# Editing a minibinder against a spider SGNH hydrolase-type protein

The target is an SGNH hydrolase-type esterase domain-containing protein from Araneus ventricosus, possibly just one domain of it.

Target sequence: MKVLVLGDFMIKYLSELLSQSEIEVRSFPGIRMEGLTNRLTSLSLNSYDIILIHVGTNNSTEDLSGIVQNFDCLFDTILALNPKFKVLISGVIPQLPNRFRHDFGVNDTFWLEHNKKIEVINSELKKLSVSRGYIFFKAEFWMLERMFW

Starting minibinder: MSEEEREFIRFLRKMGINFDSPEELRRYLKENYSPEEVEEAIEAVEVLIDMFSVLLDLTSGSESISARLEYNINQLYIWRDFLKEVLAEM

Predicted structure:
């Protein structure tokens, strides 16, 4: 039984808790969905039984239809490379105004609209994940990052 | 400090969270965050518990993976309960 955990920056915080001989954690800071898709084709995935993916924050400013298409492409690539995977999807992290920044309140409208878009992205990602038989997690780690990291 | 508390502090240090005692962490949270922010942190820890619990279910055929996940899940519950205690004092 082998587990592969792939993601952008946020996966690194879980690395010490998860990494062991049967659980491989690979963090790619700044990576976008299309970049991760390309990385998958260069990985030897047939030796893994379970994959956990956390990606999409770096795509969050792109057009929604393009974001959904990128998720669909990523999922098609996963299926093509290893149809036996158990697949876990961690959602895109919402970002809220930082109450301790000197500019708190200045960009409140922007953050509200951005976080509404993140909610829509996650709704679409959940629907796509469930349609593929994948397990979806609502990734709300932002406060832990703010408080502790 | 009890052994459970010592283990909890070590667990947090593995994640890069450096406090010398639960009392220091409690003071830090109360001085710097609102009850609403502590509630959001509790929810975040609960998502980690859910994620690790699903991984535990999927890896139940491997004793080595399962043992580490069970330990980490137990520590995550301790973290959640600690945050709930802090919230109750705010």
């Amino acid at each position: 039984m082998k587990v592969l955990v792939l993601g952008d920056f946020m996966i690194k915080y879980l690395s010490e808790l998860l990494s062991q001989s049967e659980i491989e954690v690979r963090s790619f800071p700044g990576i976008r969905m299309e970049g991760l898709t390309n990385r998958l084709t260069s990985l030897s995935l047939n030796s893994y039984d379970i994959i956990l993916i956390h990606v999409g924050t770096n795509n969050s400013t792109e057009d929604l239809s393009g974001i959904v298409q990128n998720f669909d492409c990523l999922f098609d690539t996963i299926l093509a490379l290893n149809p036996k995977f158990k697949v876990l999807i961690s959602g895109v992290i919402p970002q809220l105004p930082n109450r301790f920044r000197h500019d708190f309140g200045v960009n409140d409208t922007f953050w509200l609209e951005h976080n509404k878009k993140i909610e829509v992205i996650n709704s679409e990602l959940k629907k796509l994940s469930v349609s593929r038989g994948y397990i979806f997690f609502k990734a709300e780690f932002w406060m832990l990052e703010r408080m502790f990291w | 400090m009890s052994e459970e508390e010592r283990e909890f502090i070590r667990f947090l240090r593995k994640m890069g969270i450096n406090f010398d005692s639960p009392e220091e962490l409690r003071r830090y949270l109360k001085e710097n965050y609102s009850p609403e922010e502590v509630e959001e942190a509790i929810e975040a820890v609960e998502v980690l518990i859910d994620m690790f619990s699903v991984l535990l279910d999927l890896t139940s055929g491997s004793e080595s993976i399962s043992a580490r996940l069970e330990y980490n899940i137990n520590q995550l519950y301790i973290w959640r309960d600690f945050l709930k205690e802090v919230l109750a004092e705010m």

Every structure and binding effect described here was computed rather than measured.

## Trial 1

The first edit changed the binder's leucine 83, which had no lasting target contact, to tyrosine. Predicted binding stayed level. The ring reached the target's Phe148, but the binder lost its contacts with target Trp149, perhaps offsetting any benefit. The starting sequence remained the working design.

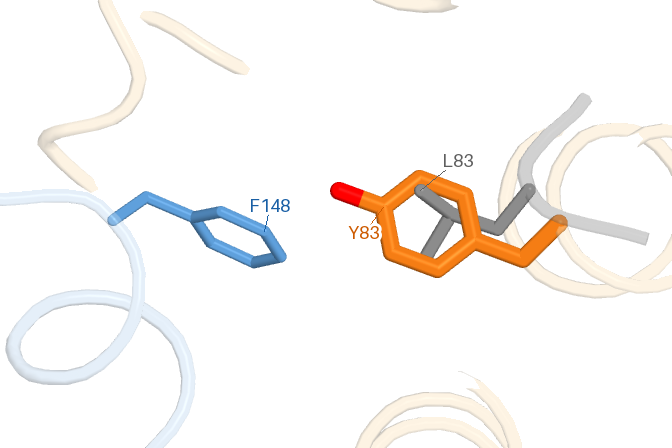
Leucine 83 (old side chain, gray) to tyrosine (new, orange), with the target's Phe148 in blue. Only one of the repeated predictions is pictured each time, with dashes for its possible hydrogen bonds; some don't hold up in repeat predictions, and the text doesn't count them.

## Trial 2

Threonine 59, resting against the target's Met1, became alanine. The prediction hardly moved, and the edit was dropped. Alanine only grazed target Met1 and Ile50, suggesting that threonine's contact contributed little.

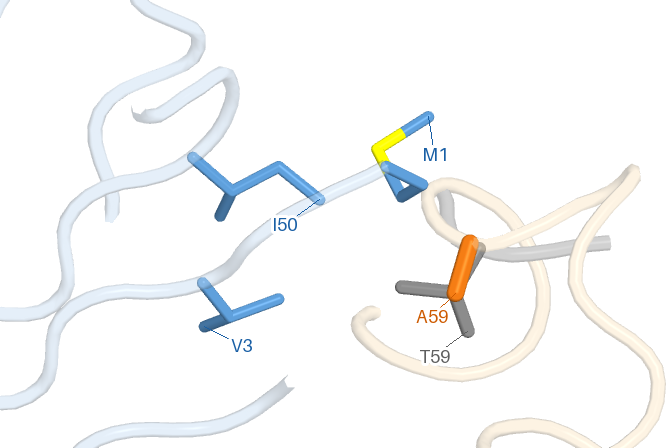
Threonine 59 to alanine, with target Met1, Val3 and Ile50.

## Trial 3

Serine 34, a loop residue making no regular target contact, became threonine. Predicted binding was unchanged. Threonine did not engage the target either, so serine stayed.

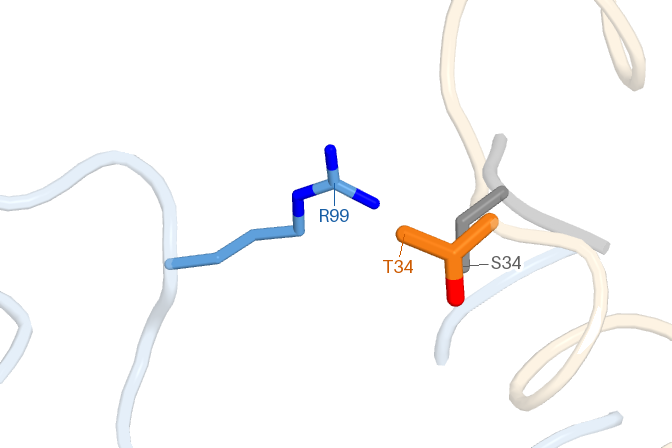
Serine 34 to threonine, with target Arg99.

## Trial 4

Leucine 58, in the binder's third helix, touched the target's Ile50 and was changed to tryptophan. The result was expected to be a stronger binder and became the working design. Tryptophan kept that contact and spread across target Lys86, Val87, Leu88 and Ile135. Its broad ring probably helped by covering more of these largely hydrophobic strands.

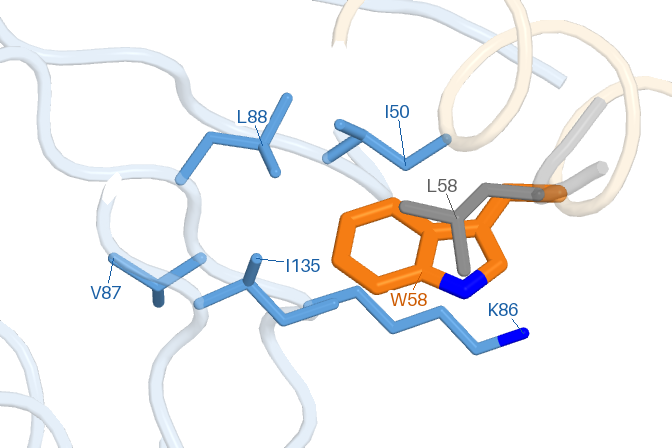
Leucine 58 to tryptophan, with target Ile50, Lys86, Val87, Leu88 and Ile135.

## Trial 5

Isoleucine 17, a loop residue lying against the target's Phe148, became threonine. This brought a large predicted loss and was discarded. Threonine made no lasting contact, the binder shifted, and its Phe19, Leu25 and Tyr28 also left target Phe148. The smaller, more polar residue likely undermined a hydrophobic cluster around that ring.

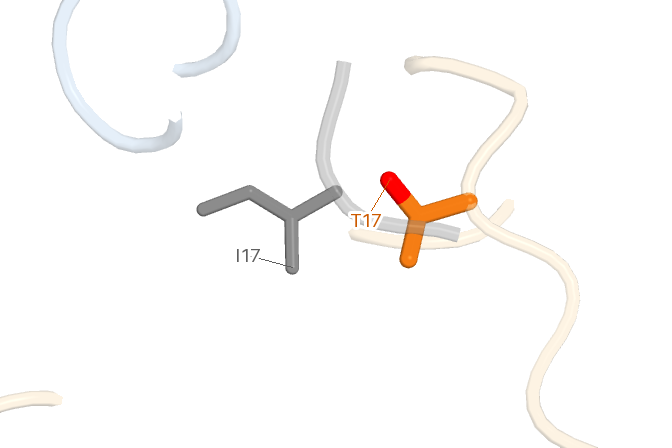
Isoleucine 17 to threonine, with the old binder laid onto the new pose and no target residue near enough to draw.

## Trial 6

Tryptophan 79, touching the target's Leu144 from the fourth helix, became phenylalanine. The two designs tied in the prediction, so tryptophan stayed. Phenylalanine met target Phe148 instead, apparently trading one hydrophobic contact for another.

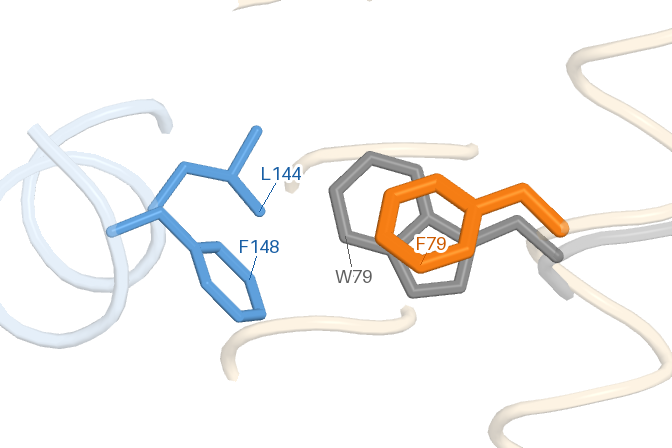
Tryptophan 79 to phenylalanine, with target Leu144 and Phe148.

## Trial 7

Leucine 48 sat against the target's Phe141 and was changed to proline. Predicted binding held steady, and the edit was not kept. Proline lost the contact and usually disrupts helices, so this tolerance has no clear explanation.

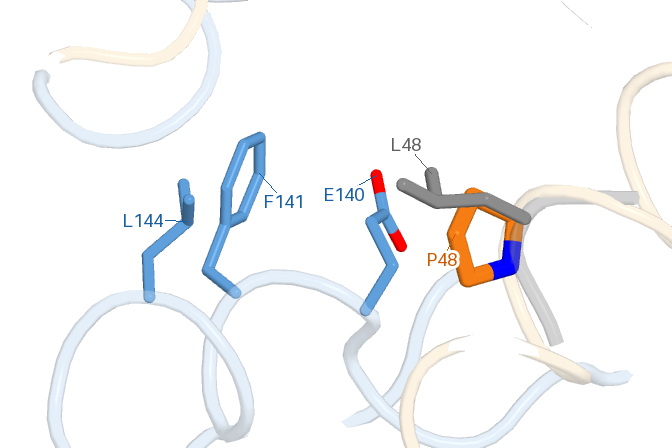
Leucine 48 to proline, with target Glu140, Phe141 and Leu144.

## Trial 8

Alanine 41, touching the target's Met147, became methionine. There was no predicted gain or loss, and alanine stayed. The longer chain also reached target Leu144 and Phe148, but extra contact with this already covered patch seemed to add little.

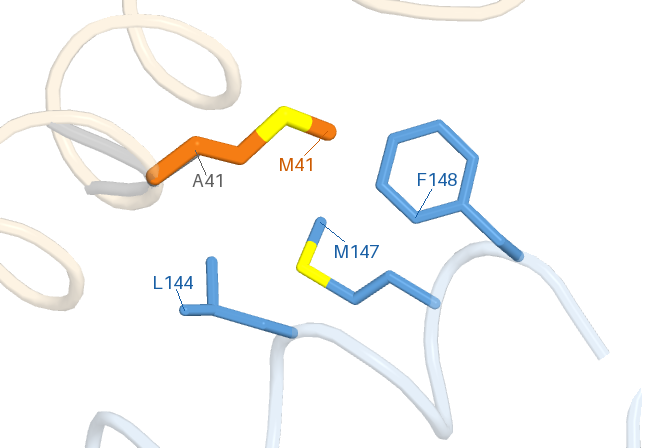
Alanine 41 to methionine, with target Leu144, Met147 and Phe148.

## Trial 9

This trial changed glutamate 43 to lysine, valine 47 to aspartate, tryptophan 58 to leucine and tryptophan 79 to phenylalanine. The old residues sat, respectively, near the target's like-charged Glu140, against Phe137, across the strands around Leu88 and against Leu144.

The combination came out even in the prediction and was set aside. Lys43 made no lasting contact, Asp47 formed a salt bridge with target Lys138, Leu58 kept only target Leu88 and Ile135, and Phe79 touched the target lightly. Better charge matching may have made up for the smaller residue at 58.

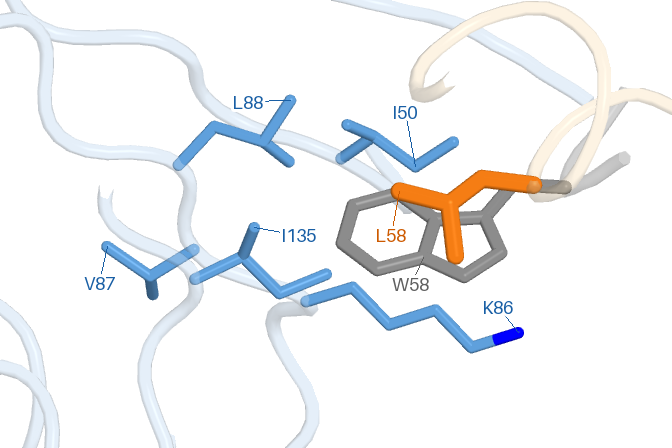
Tryptophan 58 to leucine, with target Ile50, Lys86, Val87, Leu88 and Ile135.

## Trial 10

Valine 45, against the target's Leu144, became phenylalanine. The variant was predicted to bind about as tightly, so valine stayed. The ring added a contact with target Phe148 while the binder's Phe19, Leu25 and Tyr28 lost theirs, suggesting an even exchange.

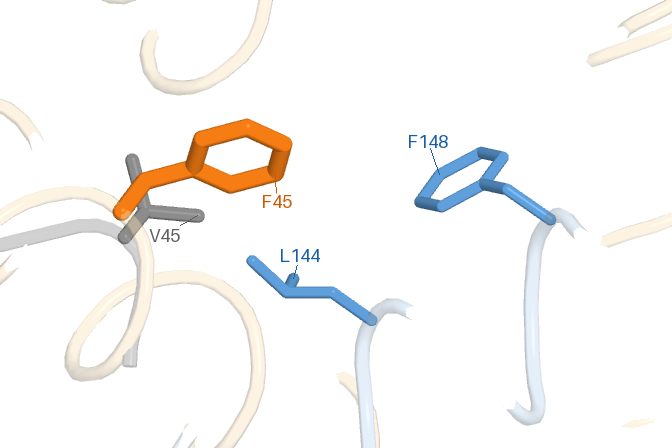
Valine 45 to phenylalanine, with target Leu144 and Phe148.

## Trial 11

The edits were valine 47 to threonine, threonine 59 to alanine, asparagine 72 to valine and leucine 83 to tyrosine. Val47 had touched the target's Phe137, Thr59 its Met1, and Asn72 had hydrogen-bonded to the backbone of its Leu17. Leu83 had no regular partner.

This set came out ahead in the prediction and became the working design. Each new residue only brushed the target: Thr47 at Phe137 and Lys138, Ala59 at Met1 and Ile50, Val72 at Leu17 and Leu18, and Tyr83 at Phe148. Elsewhere, repulsion between binder Glu43 and target Glu140 disappeared, and binder Ser62 reached target Met1. These indirect changes may have helped, but no single edit can be credited.

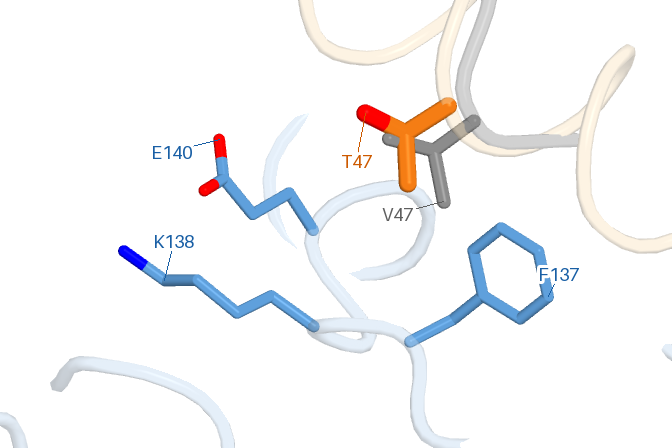
Valine 47 to threonine, with target Phe137, Lys138 and Glu140.

## Trial 12

Lysine 14, methionine 51 and tyrosine 83 each became tryptophan, and tryptophan 58 became glutamate. Lys14 had touched the target's Glu16 and Leu17, and Met51 its Leu52, Leu88, Phe137 and Phe141. Trp58 had covered the target's strands, while Tyr83 grazed its Phe148.

The variant was expected to be a much weaker binder and was discarded. Trp14 kept the same partners, Trp83 had none, Trp51 hydrogen-bonded to target Ser90, and Glu58 formed a salt bridge with target Lys86. The binder also shifted. Bulk at 51 or charge on the hydrophobic strands could have been responsible.

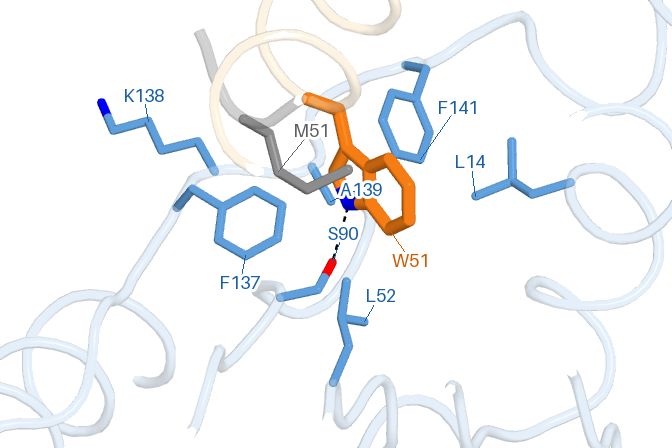
Methionine 51 to tryptophan, with target residues including Leu14, Leu52, Ser90, Phe137 and Phe141.

## Trial 13

This trial changed lysine 14 to arginine, tyrosine 28 to histidine, alanine 44 to glutamine and isoleucine 65 to lysine. On the target, Lys14 had touched Glu16 and Leu17, Tyr28 had met Phe148, and Ala44 had met Leu144. Ile65 had nestled among target Met1, Val3, Glu22 and Ile23.

The design fell far behind in the prediction and was dropped. Arg14 kept only target Leu17, Gln44 moved to target Glu140, and His28 and Lys65 lost contact. Making several hydrophobic contact points polar was the likely cost, though their shares cannot be separated.

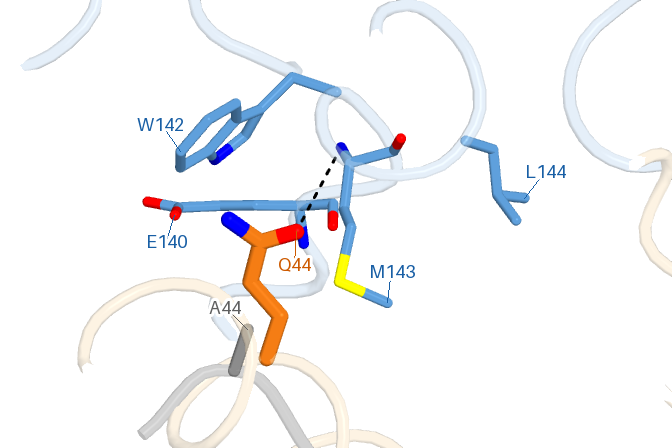
Alanine 44 to glutamine, with target Glu140, Trp142, Met143 and Leu144.

## Trial 14

The edits were glutamate 37 to aspartate, methionine 51 to tyrosine, serine 62 to lysine and serine 64 to valine. Glu37 had formed a salt bridge with the target's Arg99, and Met51 had sat among its Leu52, Leu88, Phe137 and Phe141. Both serines had hydrogen-bonded to target Glu22, with Ser62 also touching Met1 and Ser64 bonding to Gln20.

Binding was predicted to be far weaker, so the working design stood. Asp37 kept the salt bridge, while Tyr51 exchanged target Phe141 for Leu14. Lys62 kept only target Met1, and Val64 lost contact. The missing hydrogen bonds, a rigid ring at 51, or both may explain the loss.

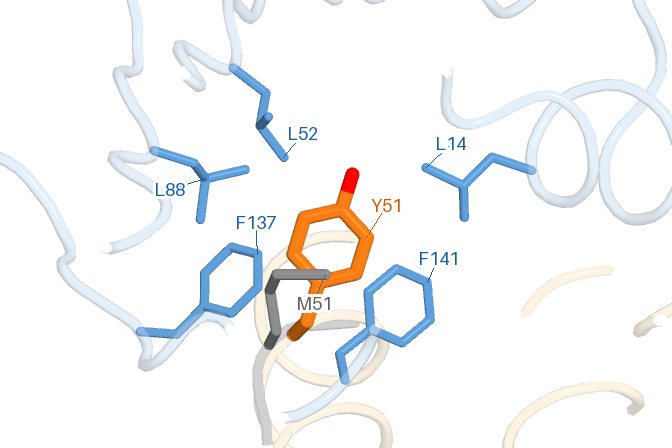
Methionine 51 to tyrosine, with target Leu14, Leu52, Leu88, Phe137 and Phe141.

## Trial 15

Leucine 76, which had no consistent target contact, became phenylalanine. The edit was neutral in the prediction and was not kept. The ring only skimmed the target's Leu17, probably too lightly to matter.

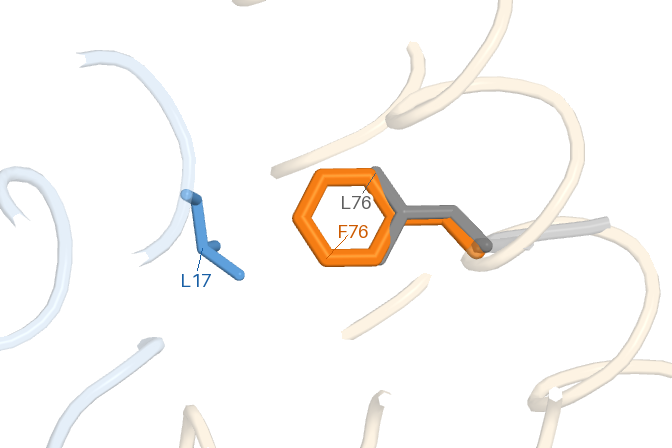
Leucine 76 to phenylalanine, with target Leu17.

## Trial 16

Valine 72, in light contact with the target's Leu17 and Leu18, became aspartate. The variant was predicted to bind more weakly, and valine stayed. Aspartate pressed against target Leu17, where a charge would likely give up water without finding a partner.

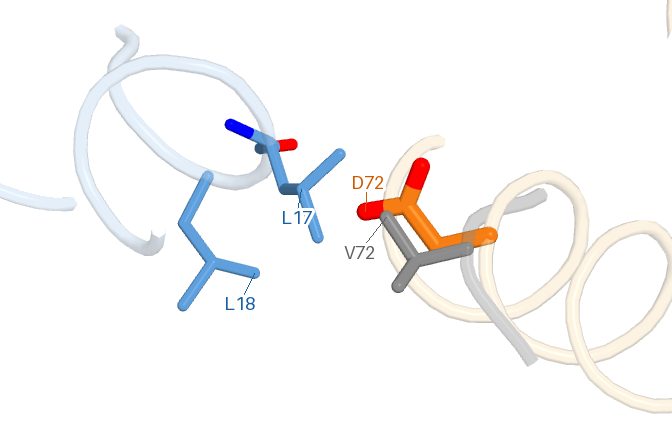
Valine 72 to aspartate, with target Leu17 and Leu18.

## Trial 17

Here the edits were methionine 15 to arginine, valine 54 to isoleucine, valine 72 to phenylalanine and tyrosine 83 to valine. Met15 had touched the target's Leu17, and Val54 its Leu88 and Phe137. Val72 had grazed target Leu17 and Leu18, and Tyr83 target Phe148.

The set came out behind in the prediction and was discarded. Ile54 kept the same partners, Phe72 met both leucines more fully, and Val83 lost contact. Arg15 left target Leu17 for a salt bridge with Glu16, possibly a poor trade, though that edit was not tested alone.

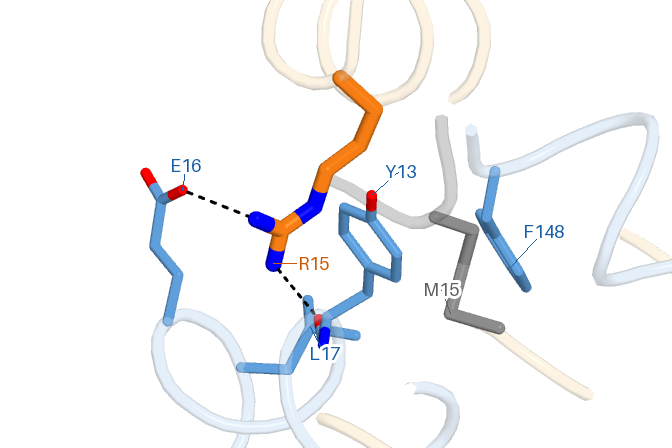
Methionine 15 to arginine, with the old binder laid onto the new pose and target Tyr13, Glu16, Leu17 and Phe148 drawn.

## Trial 18

Alanine 59, just brushing the target's Met1 and Ile50, became phenylalanine. A large predicted loss followed, and alanine stayed. The ring reached target Met1 and Val3, but binder Ser62 lost its hold on target Met1 and Glu22, and binder Trp58 left target Val87. Since alanine and threonine both fitted, the likely problem was size.

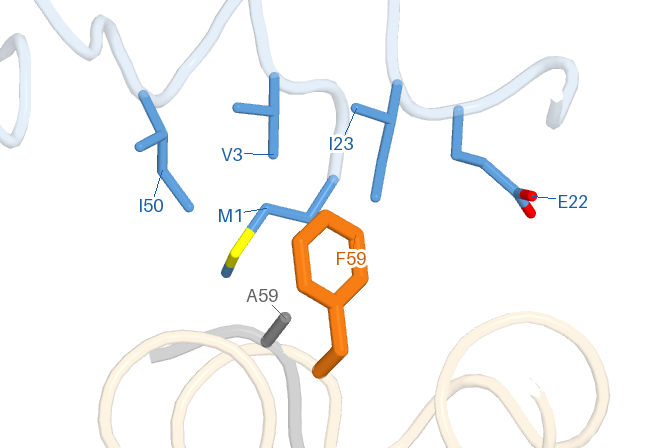
Alanine 59 to phenylalanine, with target Met1, Val3, Glu22, Ile23 and Ile50.

## What this target wants

The best design overall came from trial 11, with Thr47, Trp58, Ala59, Val72 and Tyr83. It was predicted to bind more tightly than the start, with a confidently modelled interface.

Final sequence: MSEEEREFIRFLRKMGINFDSPEELRRYLKENYSPEEVEEAIEAVETLIDMFSVLLDWASGSESISARLEYVINQLYIWRDFYKEVLAEM

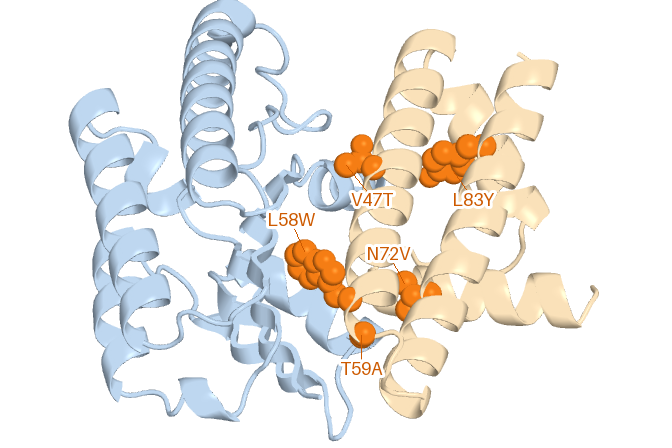
The final complex, with the target pale blue, the binder pale orange and side chains that differ from the start as orange spheres.

The predictions favor a mostly hydrophobic binding face. Around the target's Phe148, they favor isoleucine at binder position 17, supported by Phe19, Leu25, Tyr28 and Leu29. Over the target's strands, they favor tryptophan at 58, the only edit to give a predicted gain alone, although leucine sufficed alongside other changes. Position 59 is best kept small, and position 72 uncharged.

Combined edits argue more tentatively for flexible methionine at 51, hydrophobic residues at 15 and 65, and serines at 62 and 64 to hydrogen-bond with target Glu22. Larger side chains at 41, 45 and 76 added contact without predicted benefit. What the predictions most clearly disfavor is a polar residue at 17, a negative charge at 72 and a bulky ring at 59.